User: The target is small ribosomal subunit protein bS6 from Veillonellaceae: MNKYEVMFIVKVSDEEAIKSAGKLVQDTIVKNGGTVEKVDEWGRRQLAYEVKKQTEGYYFVIDFTMKPENIKELDRVIKIRESIIRHIIVKQDD

The starting binder is a nanobody, numbered sequentially along its chain: QVQLQESGGGLVQAGGSLRLSCTTSGFISINYIISWFRQAPGEEREFVGEISILDGSTRYADSVKGRFTISRDNAKNTFYLQMNSLKTEDTAVYYCARRLPGASPNAEENYDPWGQGTQVTVSS

Predicted structure:
């Protein structure tokens, strides 16, 4: 089990769509044997430049533990979700 | 809750050097950016420079390029602003602040938290 952090940005749309994207990531972590340690919703933030006609994005930061071999599946699930426009998964130093 | 605290400010002669510190409480994530700002009395907050924790890359405002350097000490959870060849126009309160990558560096609401600030006074 390693400590990880994922930051992901959801397109600003209706509240249900944003909530659904946040839940997808958390459920994927748990489904792959991980544990969600902290969910930080930074909310709507101004982007440095426009992406897909959005000047803002809804930011999530999730701290979690998971086996390193399962990170590829998390990354894949996030990548195919249309409403998630950017993400970064980083291993935490211990 | 992450906190930032600046230190190392003071009075210095023009042409001198000063090193500021920004110390984080339990700051271990590498997804963040640490930025330095300054504010002279009666003026708006001005971007000075920043460091990306992930890759260590830096960038600086044109007014300080070549004179100021930002660095990191992981062992102390501390970021430094080394200020060389100081000028009287560098007199200000200096702040450090944290933001997420991809967020506009120019929007104050994109930074959380802000430090309390440290005074730098450059005398002629």
């Amino acid at each position: 089990m390693n400590k990880y952090e994922v930051m992901f940005i959801v397109k600003v749309s209706d509240e249900e769509a944003i909530k659904s994207a946040g839940k997808l990531v958390q459920d994927t972590i748990v489904k792959n044997g991980g544990t969600v340690e902290k969910v930080d919703e930074w909310g709507r933030r101004q982007l440095a430049y426009e992406v897909k006609k959005q000047t803002e994005g809804y930011y999530f930061v999730i701290d979690f533990t998971m086996k390193p071999e399962n990170i590829k599946e998390l990354d894949r699930v996030i990548k195919i979700r249309e409403s998630i426009i950017r993400h970064i998964i980083v291993k935490q130093d211990d | 809750q992450v906190q930032l605290q600046e230190s190392g400010g003071g009075l210095v002669q023009a042409g001198g050097s000063l090193r500021l510190s920004c110390t984080t409480s339990g700051f271990i994530s590498i997804n963040y950016i640490i930025s330095w700002f300054r504010q002279a009395p009666g003026e708006e907050r001005e971007f000075v420079g920043e460091i990306s924790i992930l890759d260590g890359s830096t960038r600086y405002a044109d007014s300080v390029k070549g004179r100021f350097t930002i660095s990191r000490d992981n062992a102390k959870n501390t970021f430094y602003l080394q200020m060389n060849s100081l000028k009287t126009e560098d007199t200000a309160v200096y702040y450090c602040a944290r933001r997420l990558p991809g967020a506009s560096p120019n929007a104050e609401e994109n930074y959380d938290p802000w430090g309390q600030g440290t005074q730098v006074t450059v005398s002629s």

All structures and binding outcomes here are computed, not measured.

What does N to H at position 110 of the binder do?

Advisor: Computed binding goes down sharply from the starting design, which remains the reference. N110, in CDR3, rests against target R45 and hydrogen-bonds to the backbone of target Q46. A histidine ring may fit poorly there, but this candidate has no reliable modelled pose.

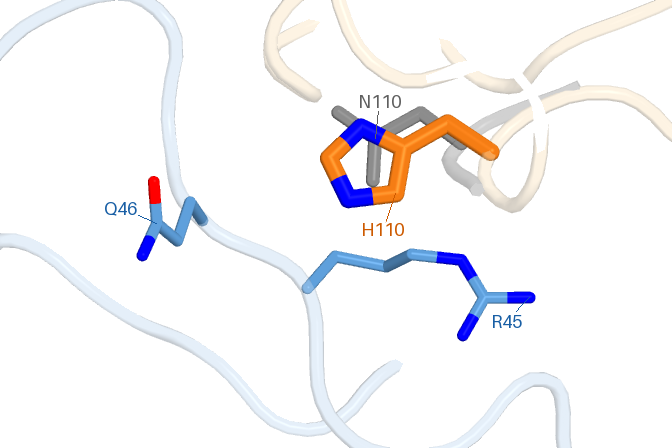
N to H at position 110 by target R45 and Q46, with the old side chain gray, the new one orange and target residues blue. Each close-up shows one of several predicted models, with close polar atoms joined by dashes; the text counts only contacts that most of the models share.

User: And N to E at position 110?

Advisor: It is also far inferior by the score, with an uncertain pose. Glutamate's side chain cannot donate a hydrogen bond as asparagine's can, which may matter beside the target's Q46 backbone.

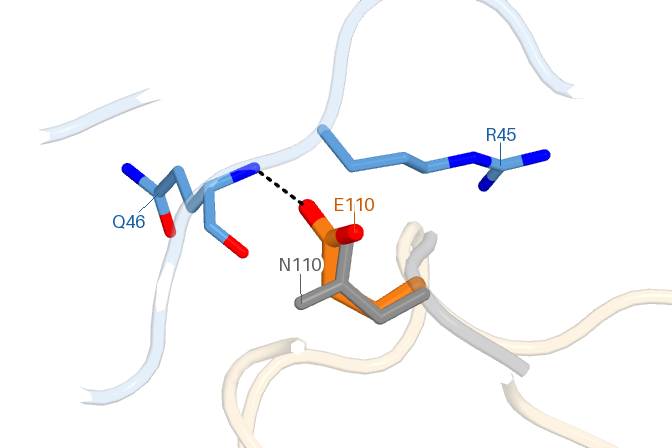
N to E at position 110, with target R45 and Q46.

User: What about S to L at position 104 with D to G at position 112?

Advisor: The pair is computed to be strongly unfavorable. In the reference's CDR3, S104 lies against target Q46, their backbones hydrogen-bonded, and D112 touches target W42. The candidate cannot be placed reliably, and neither mutation can be blamed alone.

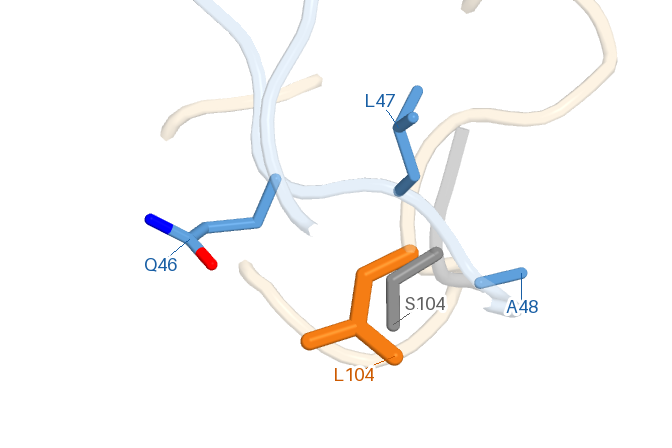
S to L at position 104, with target Q46, L47 and A48.

User: L to W at position 100, together with G to I at position 102?

Advisor: These are predicted to weaken binding greatly. L100 in CDR3 nestles among target M7, W42, Y59 and V61, a hydrophobic patch suited to leucine, while G102 shares a backbone hydrogen bond with target A48. The added bulk may crowd the loop, though no dependable pose confirms it.

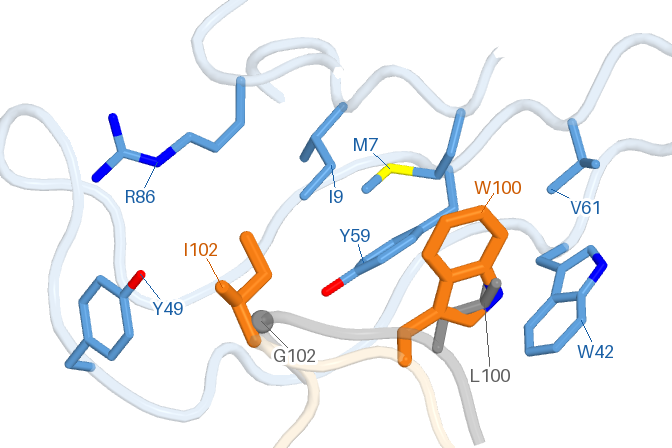
L to W at position 100 and G to I at position 102, with target M7, W42, Y59 and V61.

User: How does L to Y at position 54 fare?

Advisor: Computed binding is about unchanged, so leucine stays. L54 in CDR2 only grazes target V90. The larger tyrosine makes fuller contact, while binder N31 shifts its packing from V90 to target E5, so gain and loss may cancel.

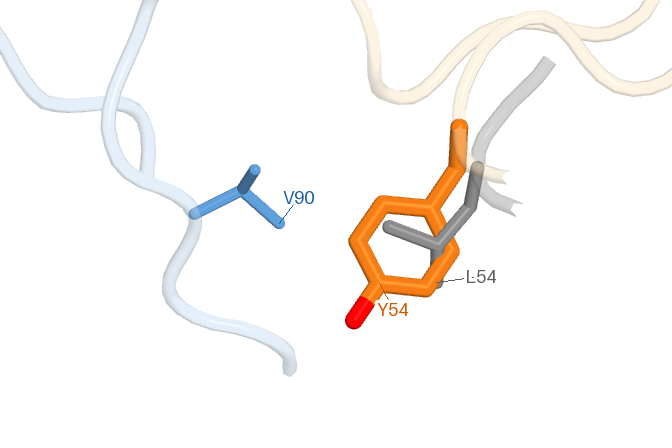
L to Y at position 54, with target V90.

User: S to V at position 104, plus E to D at position 109?

Advisor: This candidate is inferior by the score. V104 keeps serine's contacts with target Q46 and also reaches L47, and D109 keeps the backbone hydrogen bond to target R45. However, binder N110 loses its bond to the Q46 backbone, a plausible cost that either mutation could cause.

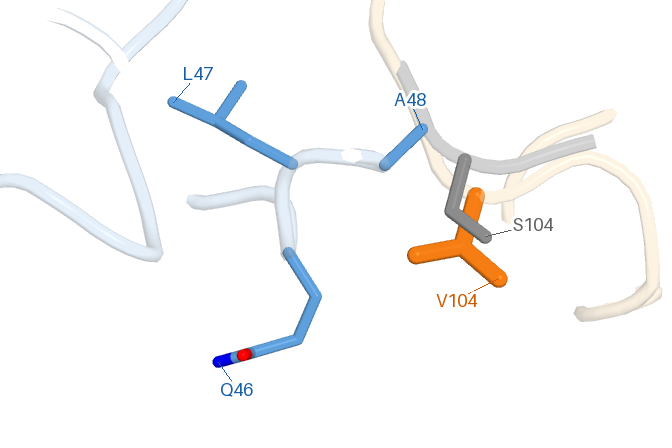
S to V at position 104, with target Q46, L47 and A48.

User: What happens with A to R at position 103?

Advisor: Computed binding goes down steeply. The backbone of A103 hydrogen-bonds to target Y59, holding this part of CDR3 close. A long, charged arginine may lack room there, although its pose is unresolved.

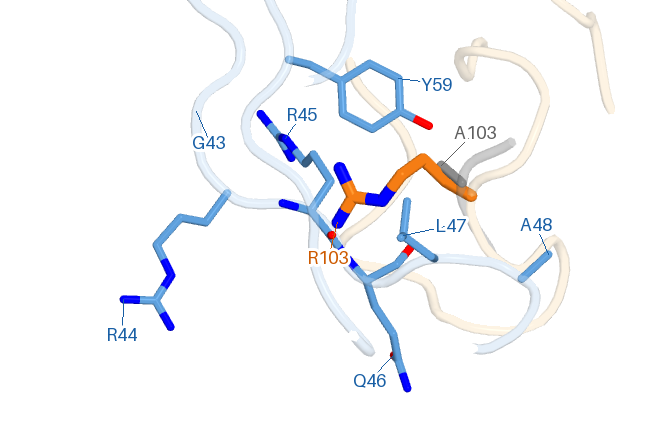
A to R at position 103, overlaid on the reference pose, with target R45, Q46 and Y59.

User: And N to T at position 106?

Advisor: It is predicted to strengthen binding, and this candidate becomes the reference. Neither residue at this CDR3 position touches the target consistently. Binder N31 gains packing against target E5, but it also does so with Y54, without net benefit, so the contacts leave the gain unexplained.

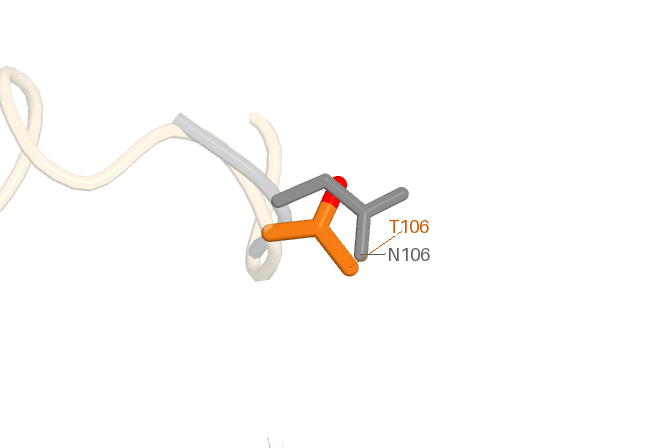
N to T at position 106, with no target residue near enough to draw.

User: What does S to W at position 104 do?

Advisor: It is computed to be highly unfavorable. Tryptophan retains the contacts with target Q46, spreads over L47 and A48, and hydrogen-bonds to the L47 backbone. Yet binder P101 loses touch with target I88, suggesting that accommodating the large ring disturbs the loop elsewhere.

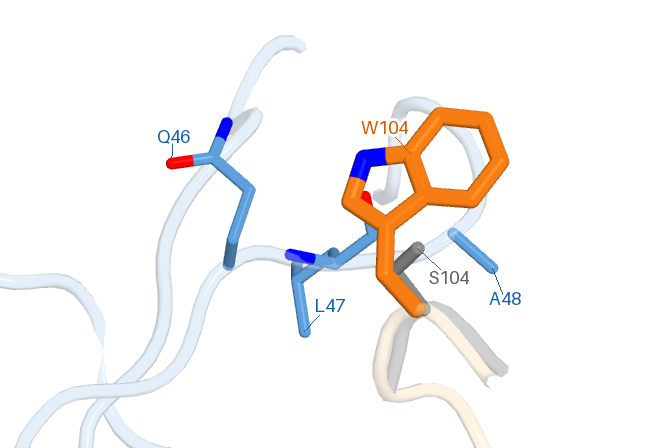
S to W at position 104, with target Q46, L47 and A48.

User: D to I at position 112?

Advisor: By the score, it is far inferior. Isoleucine meets target W42 as aspartate does, while in CDR1, F27 gains contact with target Q92 and N31 loses its packing against target E5. These shifts hardly explain so large a drop; aspartate's polarity may help shape CDR3.

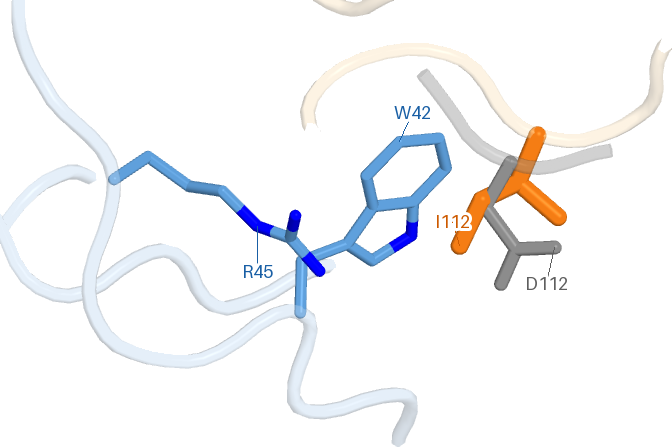
D to I at position 112, with target W42 and R45.

User: How about L to K at position 100 with S to N at position 104?

Advisor: Computed binding goes far down, and no trustworthy pose emerges. Lysine would bring a charge into the target's hydrophobic patch around M7 and W42. That is a likely cost, but this candidate cannot separate it from the mutation beside target Q46.

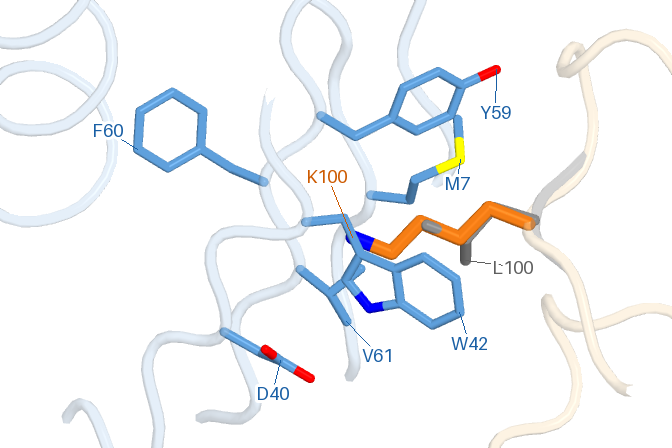
L to K at position 100, overlaid on the reference pose, with target M7, W42, Y59 and V61.

User: I to D at position 30, along with N to Y at position 110?

Advisor: Together they are predicted to weaken binding severely. Aspartate puts a charge where I30 in CDR1 meets target V90, and tyrosine replaces the small amide that bonds to target Q46. Either could be responsible, and the pose is uncertain.

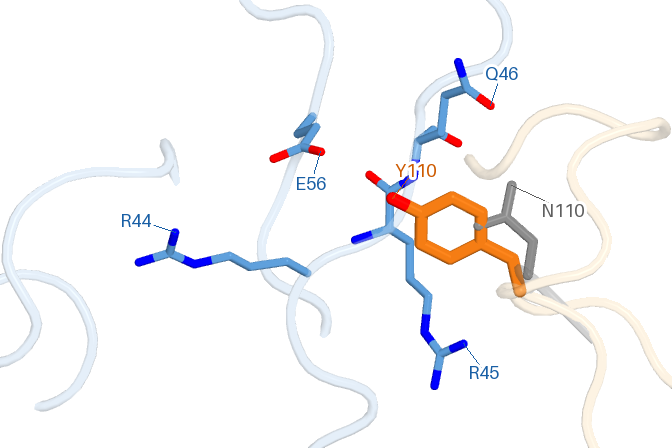
N to Y at position 110, overlaid on the reference pose, with target R44, R45, Q46 and E56.

User: What about S to G at position 104?

Advisor: This mutation is computed to be very unfavorable. The backbone hydrogen bond with target Q46 survives, but the packing against it disappears with the side chain. Glycine may also make the loop too flexible.

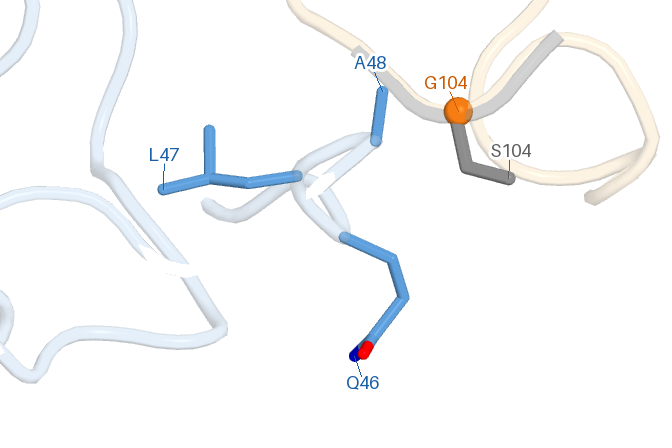
S to G at position 104, with target Q46, L47 and A48.

User: And S to Y at position 104?

Advisor: The candidate is much inferior by the score. Its placement is too doubtful to read contacts from, but as with tryptophan, a large ring may not suit serine's place beside target Q46.

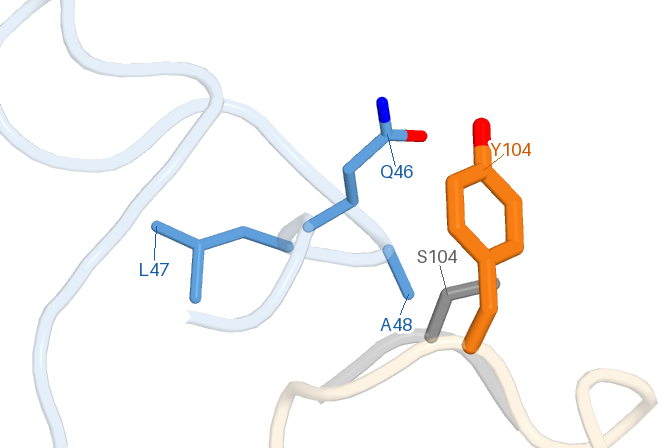
S to Y at position 104, with target Q46, L47 and A48.

User: G to F at position 102, with A to V at position 107?

Advisor: Computed binding goes up, and both mutations join T106 in the reference. F102 keeps the backbone bond with target A48 and lays its ring against M7, I9, R86 and I88, a largely hydrophobic strand surface. V107 presses against target Q46, which alanine only brushes. Either added contact could account for the gain.

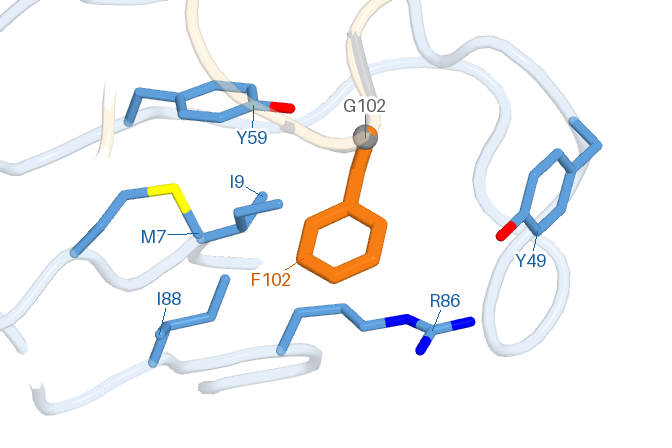
G to F at position 102, with target M7, I9, R86 and I88.

User: How does R to S at position 99 fare?

Advisor: It is about level by the score, so arginine stays. Both residues merely skim target W42, suggesting this CDR3 side chain contributes little. The backbone hydrogen bond to target R45 passes from binder E109 to N110.

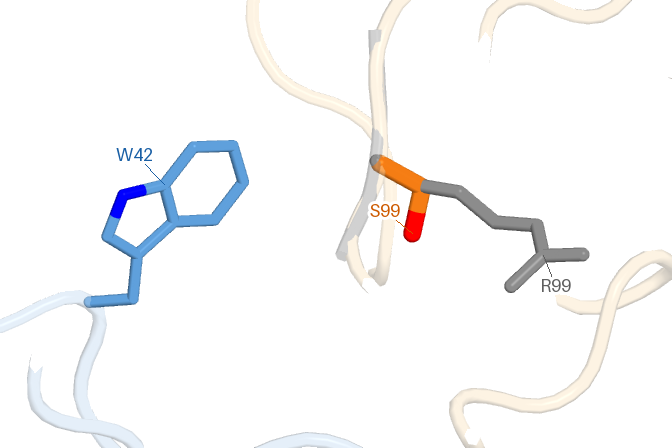
R to S at position 99, with target W42.

User: S to N at position 104, on its own?

Advisor: Computed binding hardly moves, and serine is kept. In this reference S104 makes just the backbone bond with target Q46; the compact, polar asparagine preserves it and also touches target A48. This points to lysine as the problem in the earlier pairing, though the reference has since changed.

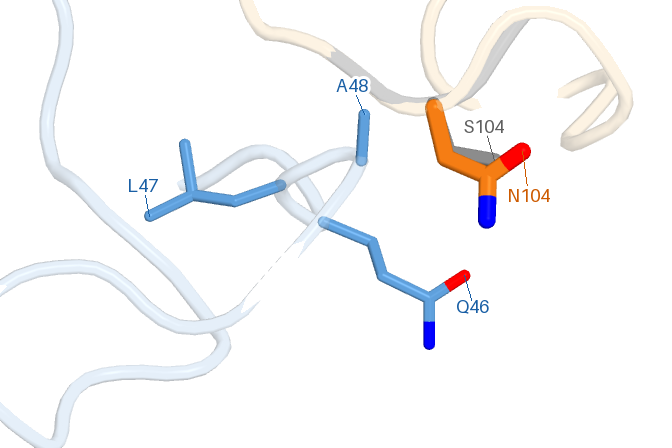
S to N at position 104, with target Q46, L47 and A48.

User: Y to F at position 32?

Advisor: It is computed to be roughly neutral and is not carried forward. Either ring at this CDR1 position leans on target W42, so the hydroxyl appears dispensable.

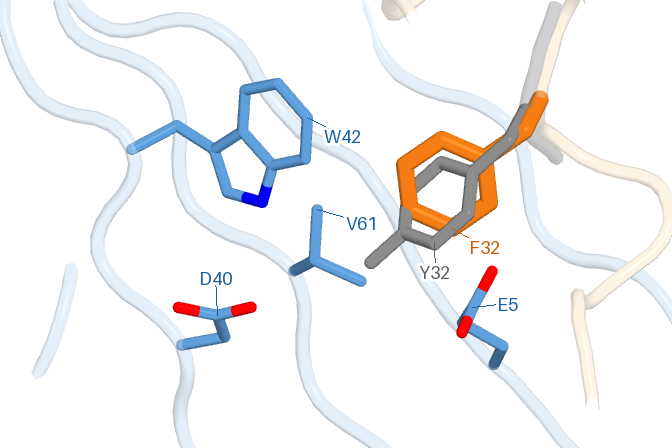
Y to F at position 32, with target E5, D40, W42 and V61.

User: What does I to R at position 30 do?

Advisor: This candidate is superior by the score and becomes the reference. Isoleucine sits against target V90, whereas arginine only lightly touches V90, K91 and Q92. These looser contacts do not explain the improvement.

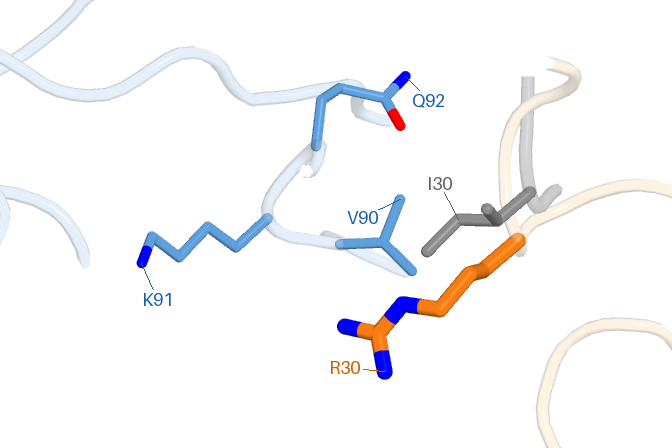
I to R at position 30, with target V90, K91 and Q92.

User: Which design is best overall, and what does this target want from a binder?

Advisor: The best carries R30, F102, T106 and V107, and is far superior to the start by the score: QVQLQESGGGLVQAGGSLRLSCTTSGFISRNYIISWFRQAPGEEREFVGEISILDGSTRYADSVKGRFTISRDNAKNTFYLQMNSLKTEDTAVYYCARRLPFASPTVEENYDPWGQGTQVTVSS

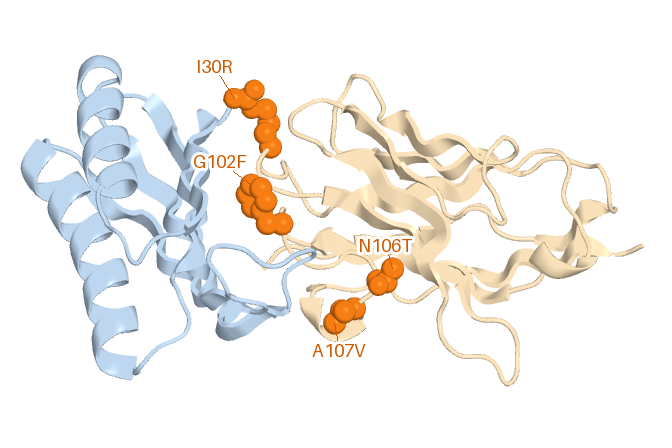
The final complex, with the target pale blue, the binder pale orange and side chains that differ from the start as orange spheres.

Its confidently modelled interface rests mainly on CDR3. The predictions favor hydrophobic L100, P101 and F102 over the target's strands around M7, W42 and I88, with V107 against target Q46, although F102 and V107 are only assessed together. Binder backbone atoms at 101 to 104 and 109 hydrogen-bond to target Y59, A48, Q46 and R45. Around that network, the predictions favor a small alanine at 103, a compact polar serine or asparagine at 104, threonine at 106, and asparagine at 110 to bond with the target's Q46 backbone.

Elsewhere, binder S29 and N31 hydrogen-bond to target E5, while binder R98, D112 and an aromatic ring at 32 meet target W42. Arginine is preferred to isoleucine at 30, for unclear reasons.

The predictions disfavor arginine at 103, glycine or large rings at 104, histidine or glutamate at 110, isoleucine at 112, and probably a charge at 100. They appear to reward added contact where CDR3 keeps its existing packing and hydrogen bonds.